# Side-chain swaps at the interface of a minibinder with RuvA

Target, the bacterial Holliday junction branch migration subunit RuvA: MIGFLQGKVLNLEADNVLLLVNQVGYEILLPATVVASVQNKLSDEFLNLYIYYHQTDRQPKPVLIGFDSAEEKDFFQLFITVDAIGPLKAAKAMEHSVSTIARAIENKDVAFLATLKGIGRRTAQKIVAALHGKAGRFLLAADEAGAGDGVSKTGTPSLPIQKAIDQVVDVLVQQLGHTPSAAKMMVAQALDRDPEIMTPEALFDEVYKGDVDA

Starting design, a 92-residue minibinder: GKKSKKERKKERKKMRKIIRLVRRLEHAFGMFVFALMKGDKKKMKRYVRRMARLLRKLGKIDPRAVYEYYQKLRKFKLGKRAIKLLEKVLAQ

Here is the predicted structure of the unmutated complex.
Amino acid sequence: MIGFLQGKVLNLEADNVLLLVNQVGYEILLPATVVASVQNKLSDEFLNLYIYYHQTDRQPKPVLIGFDSAEEKDFFQLFITVDAIGPLKAAKAMEHSVSTIARAIENKDVAFLATLKGIGRRTAQKIVAALHGKAGRFLLAADEAGAGDGVSKTGTPSLPIQKAIDQVVDVLVQQLGHTPSAAKMMVAQALDRDPEIMTPEALFDEVYKGDVDA
Amino acid sequence: GKKSKKERKKERKKMRKIIRLVRRLEHAFGMFVFALMKGDKKKMKRYVRRMARLLRKLGKIDPRAVYEYYQKLRKFKLGKRAIKLLEKVLAQ
């Protein structure tokens, strides 16, 4: 069973990639977050994908579904244990980070889960009923992106400003080429000047007020 | 030969203008990225036009700085996308 592939992207479409691995082209279905990740990498570097191999009596042609990390694949495998959620539906529904969806499950946030592609309110209730108490290991360390805007918060609260900090740091590093330590320092200094900042745009504006001499 | 006191003062003033323009460009590009993440096409166009205006000003002062800024942008995925939009705006 194929569990991991490393190769070069030959073609990227809306929901799949053709990956060249040792002169063999693999067609791999991708969740929306993984497609976005691959698009953002625009490089000749090798792409690493963790693979879920799907083949059943009703799906006799094998389907490969790809993930950026073993953790994403592990969560996907938990997610498809829910009755009414097959692998193809689950891949389409994973429009947010694993930590965001896991947090919604642990908070019993049916309304948020019902916003996922292909997931209605009845299916969202089934997700909570089956998985509440089981998704906790997906909340930790991998969730520092804070992509949980609009998610009900019944556990440890995430601060809205922390999400803004994360977004501004990411732009400073990924799009402007600052080191992570420099970006964090720039953001910290901006917050020292104006502690009432609430949005990533306002925080980014404040970062750019302070560093030019004279 | 050595530059006069007047020439050194002019060069420092020019360099400060370049630094301010590049910083304004970085700010405008960052705001373009935030607009892109939200899908806000009006703000995307606004900040690309602002970048174009700033690049025209920079080019009048130092064309080499414009070239270097483009090379910096090309290193980044969303920088390449901004360049495509900038070329449309600048080509009229």

The site lay in the C-terminal region of RuvA, where V168, V171, L176, F204 and Y208 formed a largely hydrophobic surface beside the acidic E201 and D205. The binder's first helix lay against this surface, and a binder loop carrying F76 and L78 met target Q174 and Q175. All structures were modeled, so every effect on binding described here is a prediction rather than a measurement. Each variant was made from, and compared with, the best design so far, called the reference.

## The first helix against the C-terminal surface

The swaps R20M/E26D left predicted binding essentially unchanged and were not kept. Binder position 20 had no steady target contact with either side chain. E26 had rested against target L176 and Y208 and hydrogen-bonded to the tyrosine; the shorter aspartate kept the packing but lost the bond. Nearby, binder R23 traded its salt bridge with target D211 for a hydrogen bond to the backbone of G210. The bond to Y208 therefore seemed dispensable, at least in this setting.

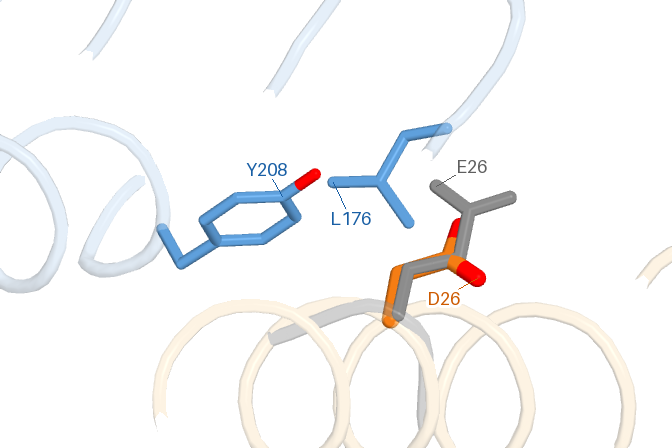
E26D beside target L176 and Y208, with the old binder laid onto the new pose, the old side chain in gray, the new one in orange and target residues in blue. Dashes in these pictures mark polar contacts in a single prediction; the discussion ignores those that don't recur across predictions.

M31R/M37Y improved predicted binding and became the reference. Binder M31 had lain against target E201 and F204, and arginine preserved both contacts while adding a salt bridge to D205. Its long aliphatic stem and charged tip suit a place where a hydrophobic surface meets an acidic rim. Binder position 37 remained marginal, brushing target Q167 as methionine and D170 and V171 as tyrosine. The salt bridge offered the likelier explanation, although neither swap was tested alone.

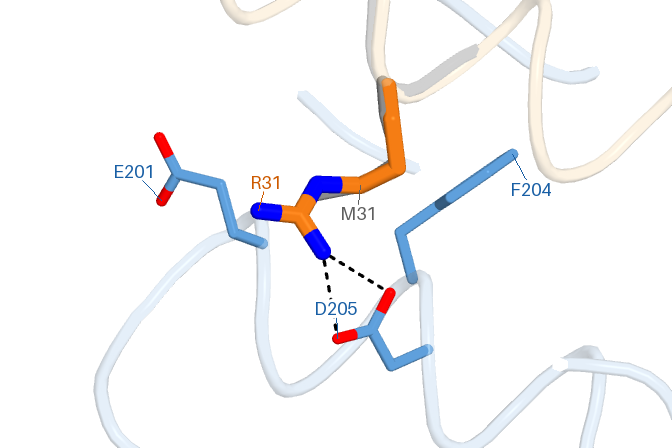
M31R with target E201, F204 and D205.

H27Y/G30W was predicted to bind far worse and was discarded. In the reference, binder H27 contacted target F204, D205 and Y208 and hydrogen-bonded to D205, while binder G30 just grazed V171 and F204. The variant could not be placed reliably on the target, so its contacts were unknown. Tryptophan may have needed room that glycine did not, and tyrosine may have fitted the histidine's site poorly, but the two effects could not be separated.

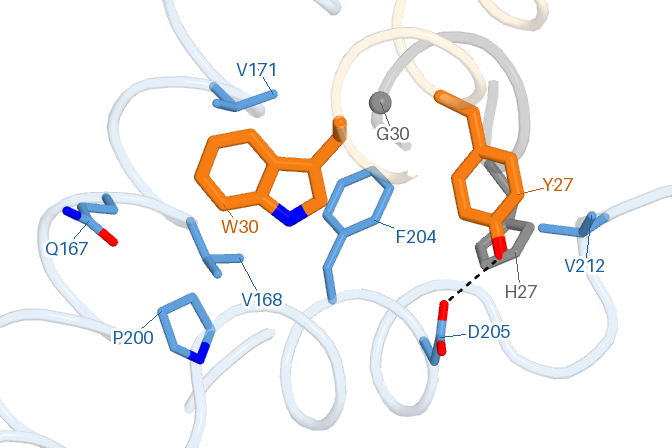
H27Y/G30W among target residues including V171, P200, F204 and D205.

## The loop at target Q175 and the second helix

K57E/F76A was superior by the score, and both swaps were carried forward. Position 57, on the binder's second helix, made no lasting contact before or after. In the loop, F76 had touched target Q174, Q175 and G177, whereas alanine touched only Q175. The pose shifted, however, and the backbones of binder K77 and L78 both gained hydrogen bonds to Q175. Removing the bulky ring plausibly let the main chain settle against the glutamine, although a contribution from the charge reversal at 57 could not be excluded.

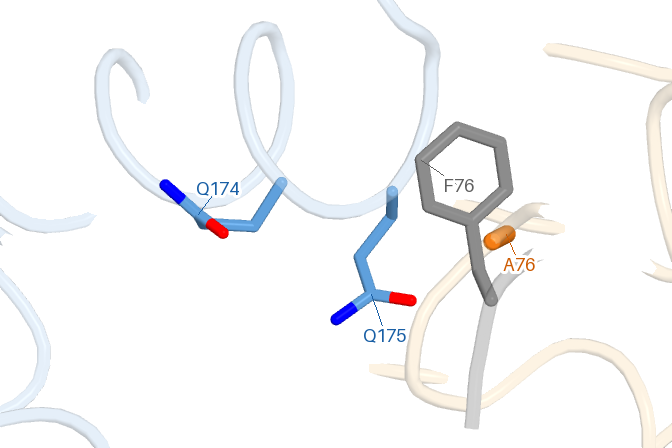
F76A with target Q174 and Q175, the old binder superposed on the new pose.

With the single swap K77P, predicted binding improved, giving a new reference. The lysine had packed against and hydrogen-bonded to target Q174, and its backbone had bonded to Q175. Proline gave up these bonds and simply rested against Q175, so the contacts alone did not explain the gain. Because proline restricts backbone rotation, it may have held the loop in a shape suited to the target.

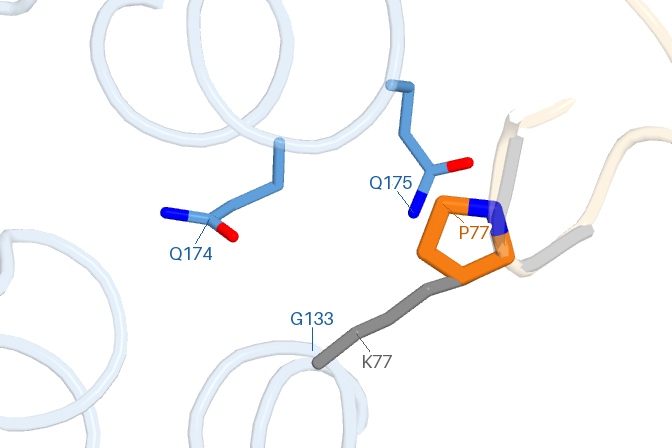
K77P near target G133, Q174 and Q175, the old binder superposed on the new pose.

R50A made no appreciable difference to predicted binding, and the reference stood. Neither arginine nor alanine at this second-helix position engaged RuvA steadily. A salt bridge appeared elsewhere, between binder R20 and target D213, without evident benefit.

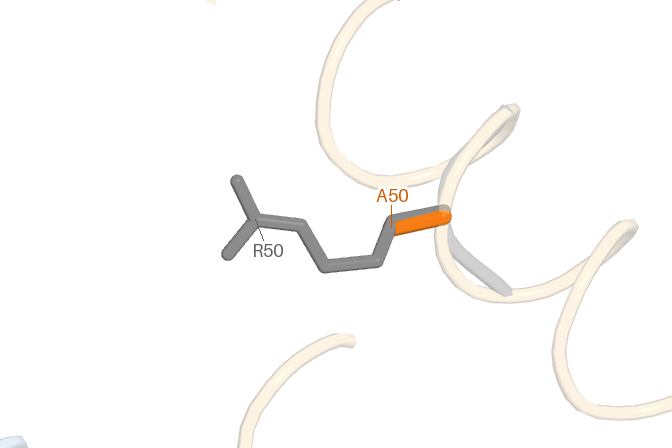
R50A in an overlay of the old binder on the new pose, with no target residue near enough to draw.

## The helix face over target L176, F204 and Y208

Predicted binding was reduced by E26L/F29Q, which was not retained. Leucine at binder position 26 still contacted target L176 and Y208 but could not hydrogen-bond to the tyrosine. Binder F29 had lain across target Q175 and L176; glutamine kept the L176 contact and replaced the packing on Q175 with a bond to its backbone. Since aspartate at 26 had lost the Y208 bond without apparent cost, the penalty more probably came from losing the negative charge, the aromatic ring at 29, or both.

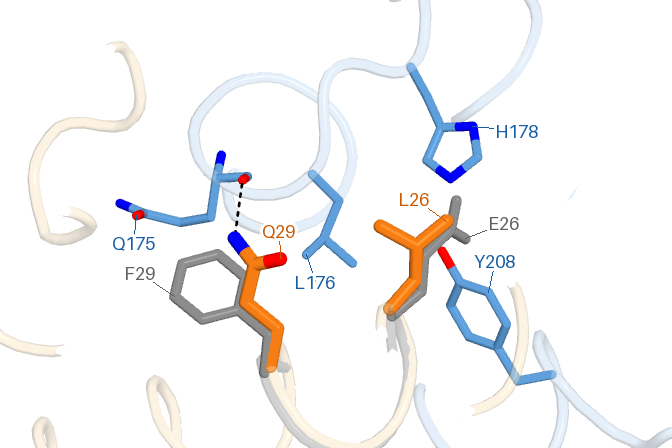
E26L/F29Q with target Q175, L176, H178 and Y208, the old binder superposed on the new pose.

The variant H27V/F34V was far inferior by the score and was set aside. Binder F34 had spanned target Q167, V168, V171, P200, E201 and F204, of which the smaller valine reached only P200 and E201. Valine at binder position 27 retained F204 and Y208 but lost both packing and hydrogen bonding with D205. As the pose shifted, binder V33 picked up target V171 and binder E26 stopped packing against Y208. Both swaps thinned the center of the interface, and either could have caused the loss.

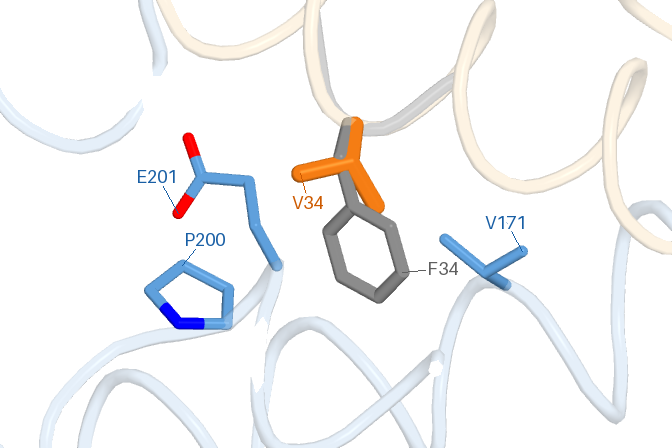
F34V with target V171, P200 and E201, the old binder superposed on the new pose.

H27M alone greatly reduced predicted binding and was rejected. Methionine still touched target D205 and Y208, but the contact with F204 and the hydrogen bond to D205 were gone. This variant isolated the importance of binder H27. It suggested that the site favored a compact ring able to sit against aromatic neighbors while offering a polar nitrogen to the aspartate, a combination that a flexible hydrophobic chain cannot supply.

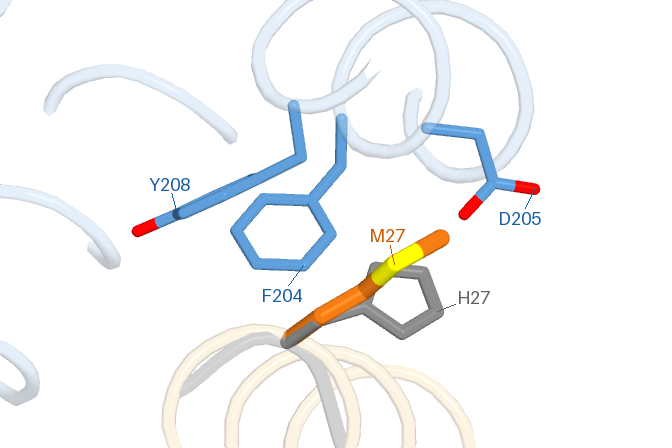
H27M with target F204, D205 and Y208, the old binder superposed on the new pose.

## The supporting helices and the flanks of the interface

Y47W/K80F was predicted to bind better and became the reference. Neither position, on the binder's second and fourth helices respectively, held a steady target contact before or after. The contact gained lay elsewhere, a hydrogen bond from binder R23 to the backbone of target V207. The new aromatic residues may have adjusted the binder's own packing, but the contacts did not establish a cause or show which swap mattered.

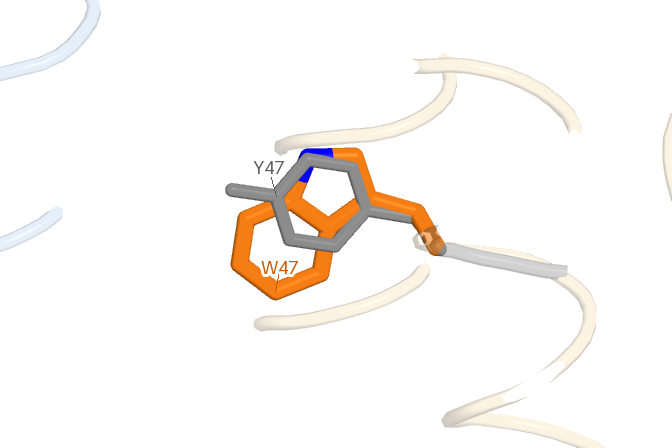
Y47W in an overlay of the old binder on the new pose, with no target residue within drawing range.

After L36Y, predicted binding was about the same, so leucine stayed. By this stage the reference also reached the N-terminal strands of RuvA, where binder L36 lay against target F4 and hydrogen-bonded through its backbone to Q6. In a shifted pose, tyrosine instead packed against and bonded to target D109, with its backbone bonding to N107. Binder Y37 lost its contacts with target F4 and N48. One set of peripheral contacts apparently compensated for the other.

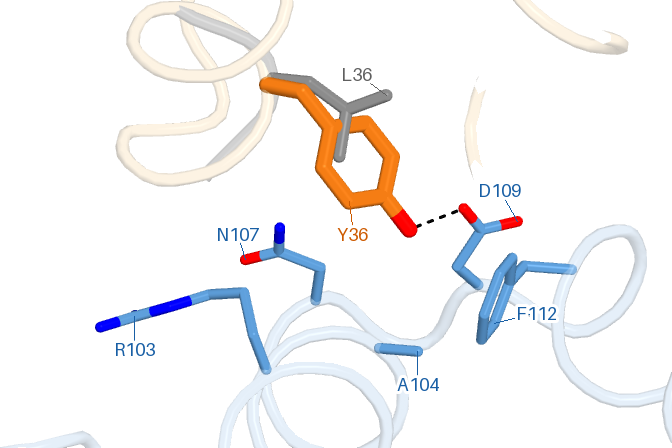
L36Y near target R103, A104, N107, D109 and F112, the old binder superposed on the new pose.

R23Y/P77N proved inferior by the score and was dropped. Tyrosine at binder position 23 kept the contact with target Y208 but lost arginine's packing on V212 and its bond to the V207 backbone. Asparagine at binder position 77 formed hydrogen bonds to target Q174 and Q175, much as the earlier lysine had. The pose moved, separating binder L36 from target F4 and Q6, and binder Y37 from F4. The result was consistent with loop shape mattering more than hydrogen bonds at 77, though the swap at 23 could equally have been responsible.

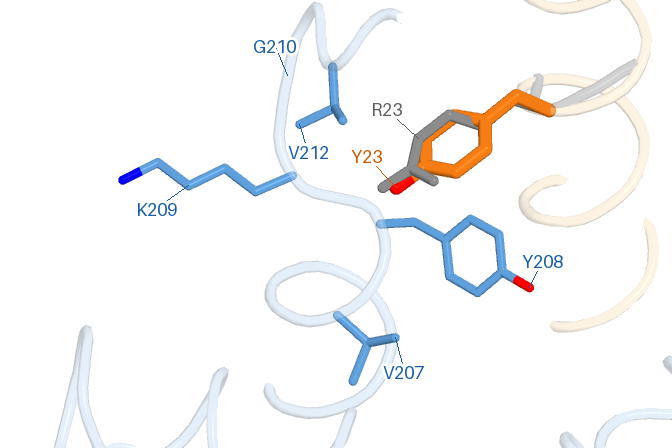
R23Y with target V207, Y208, K209, G210 and V212, the old binder superposed on the new pose.

The pair E26F/K38A was predicted to bind worse, leaving the reference in place. Binder E26 had by then been hydrogen-bonding to both target H178 and Y208, and phenylalanine preserved only the packing against L176 and Y208. Alanine at binder position 38 abolished the salt bridge with target E201. The pose again shifted at the expense of contacts with target F4 and Q6. Each swap removed a charged group with a partner on RuvA, so both may have contributed.

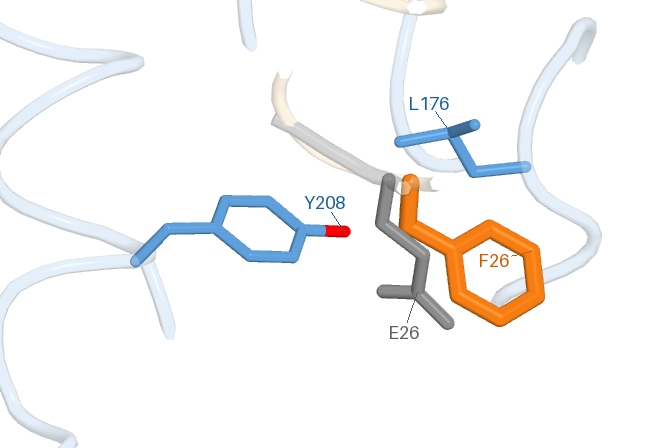
E26F against target L176 and Y208, the old binder superposed on the new pose.

For R23L/P77M, predicted binding was sharply reduced, and neither swap was kept. Leucine at binder position 23 touched target D211 in place of V207, Y208 and V212, while methionine at 77 had no stable contact. In the altered pose, binder L36 lost its bond to target Q6 and binder Y37 left N48. Replacing R23 and P77 together was thus unfavorable again, perhaps because they steadied separate edges of the interface.

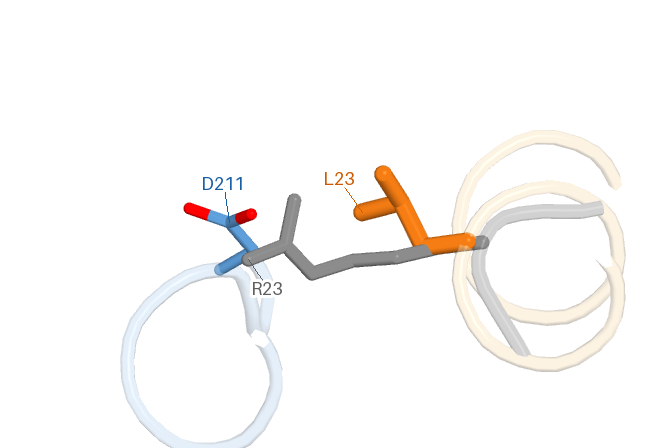
R23L beside target D211, the old binder superposed on the new pose.

H27V/Y37W was predicted to bind far worse and was not adopted. Valine at binder position 27 retained only target Y208. Binder Y37 had packed against target F4 and N48, bonding to N48 through its backbone and also to Y50. In a shifted pose, tryptophan instead met target H96, F112 and V171, with a hydrogen bond to H96. Binder R23 lost its bond to target V207, and binder L36 its contacts with F4 and Q6. Given the H27M result, losing histidine could have sufficed, so the effect of tryptophan remained uncertain.

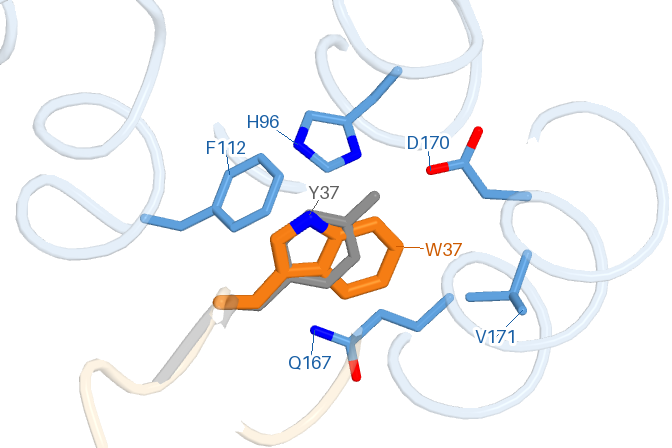
Y37W with target H96, F112, Q167, D170 and V171, the old binder superposed on the new pose.

## The interface as a whole

The best design carried M31R/M37Y/Y47W/K57E/F76A/K77P/K80F. It was far superior to the starting design by the score, and its interface was modeled with confidence.

Final sequence: GKKSKKERKKERKKMRKIIRLVRRLEHAFGRFVFALYKGDKKKMKRWVRRMARLLRELGKIDPRAVYEYYQKLRKAPLGFRAIKLLEKVLAQ

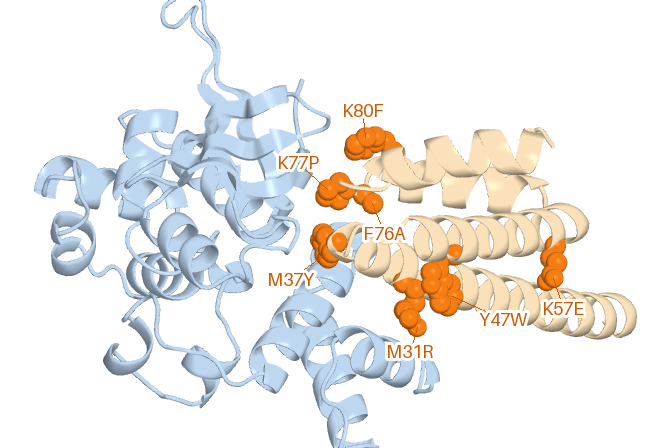
The whole final complex, with RuvA in pale blue, the binder in pale orange and the side chains that differ from the start as orange spheres.

The predictions favored a binder helix that combined aromatic packing with well-placed polar groups. The clearest preference was for histidine at 27, lying against target F204 and Y208 and bonding to D205. Paired swaps gave less direct support to phenylalanine at 34 over target V168, V171 and F204, phenylalanine at 29 against Q175 and L176, and an acidic residue at 26 near H178 and Y208. They also pointed to basic residues around this center, with binder R31 and K38 pairing with target D205 and E201, and binder R23 reaching the V207 backbone.

In the binder loop, the models favored a small residue at 76 and proline at 77, with the L78 backbone bonded to target Q175. Binder L36 and Y37 extended the interface to the target's strands, although tyrosine served about equally well at 36. The changes to avoid, by these predictions, were replacing H27 and, less certainly, adding bulk at G30, shrinking F34, or exchanging the charged residues at 23, 26 and 38 for hydrophobic ones.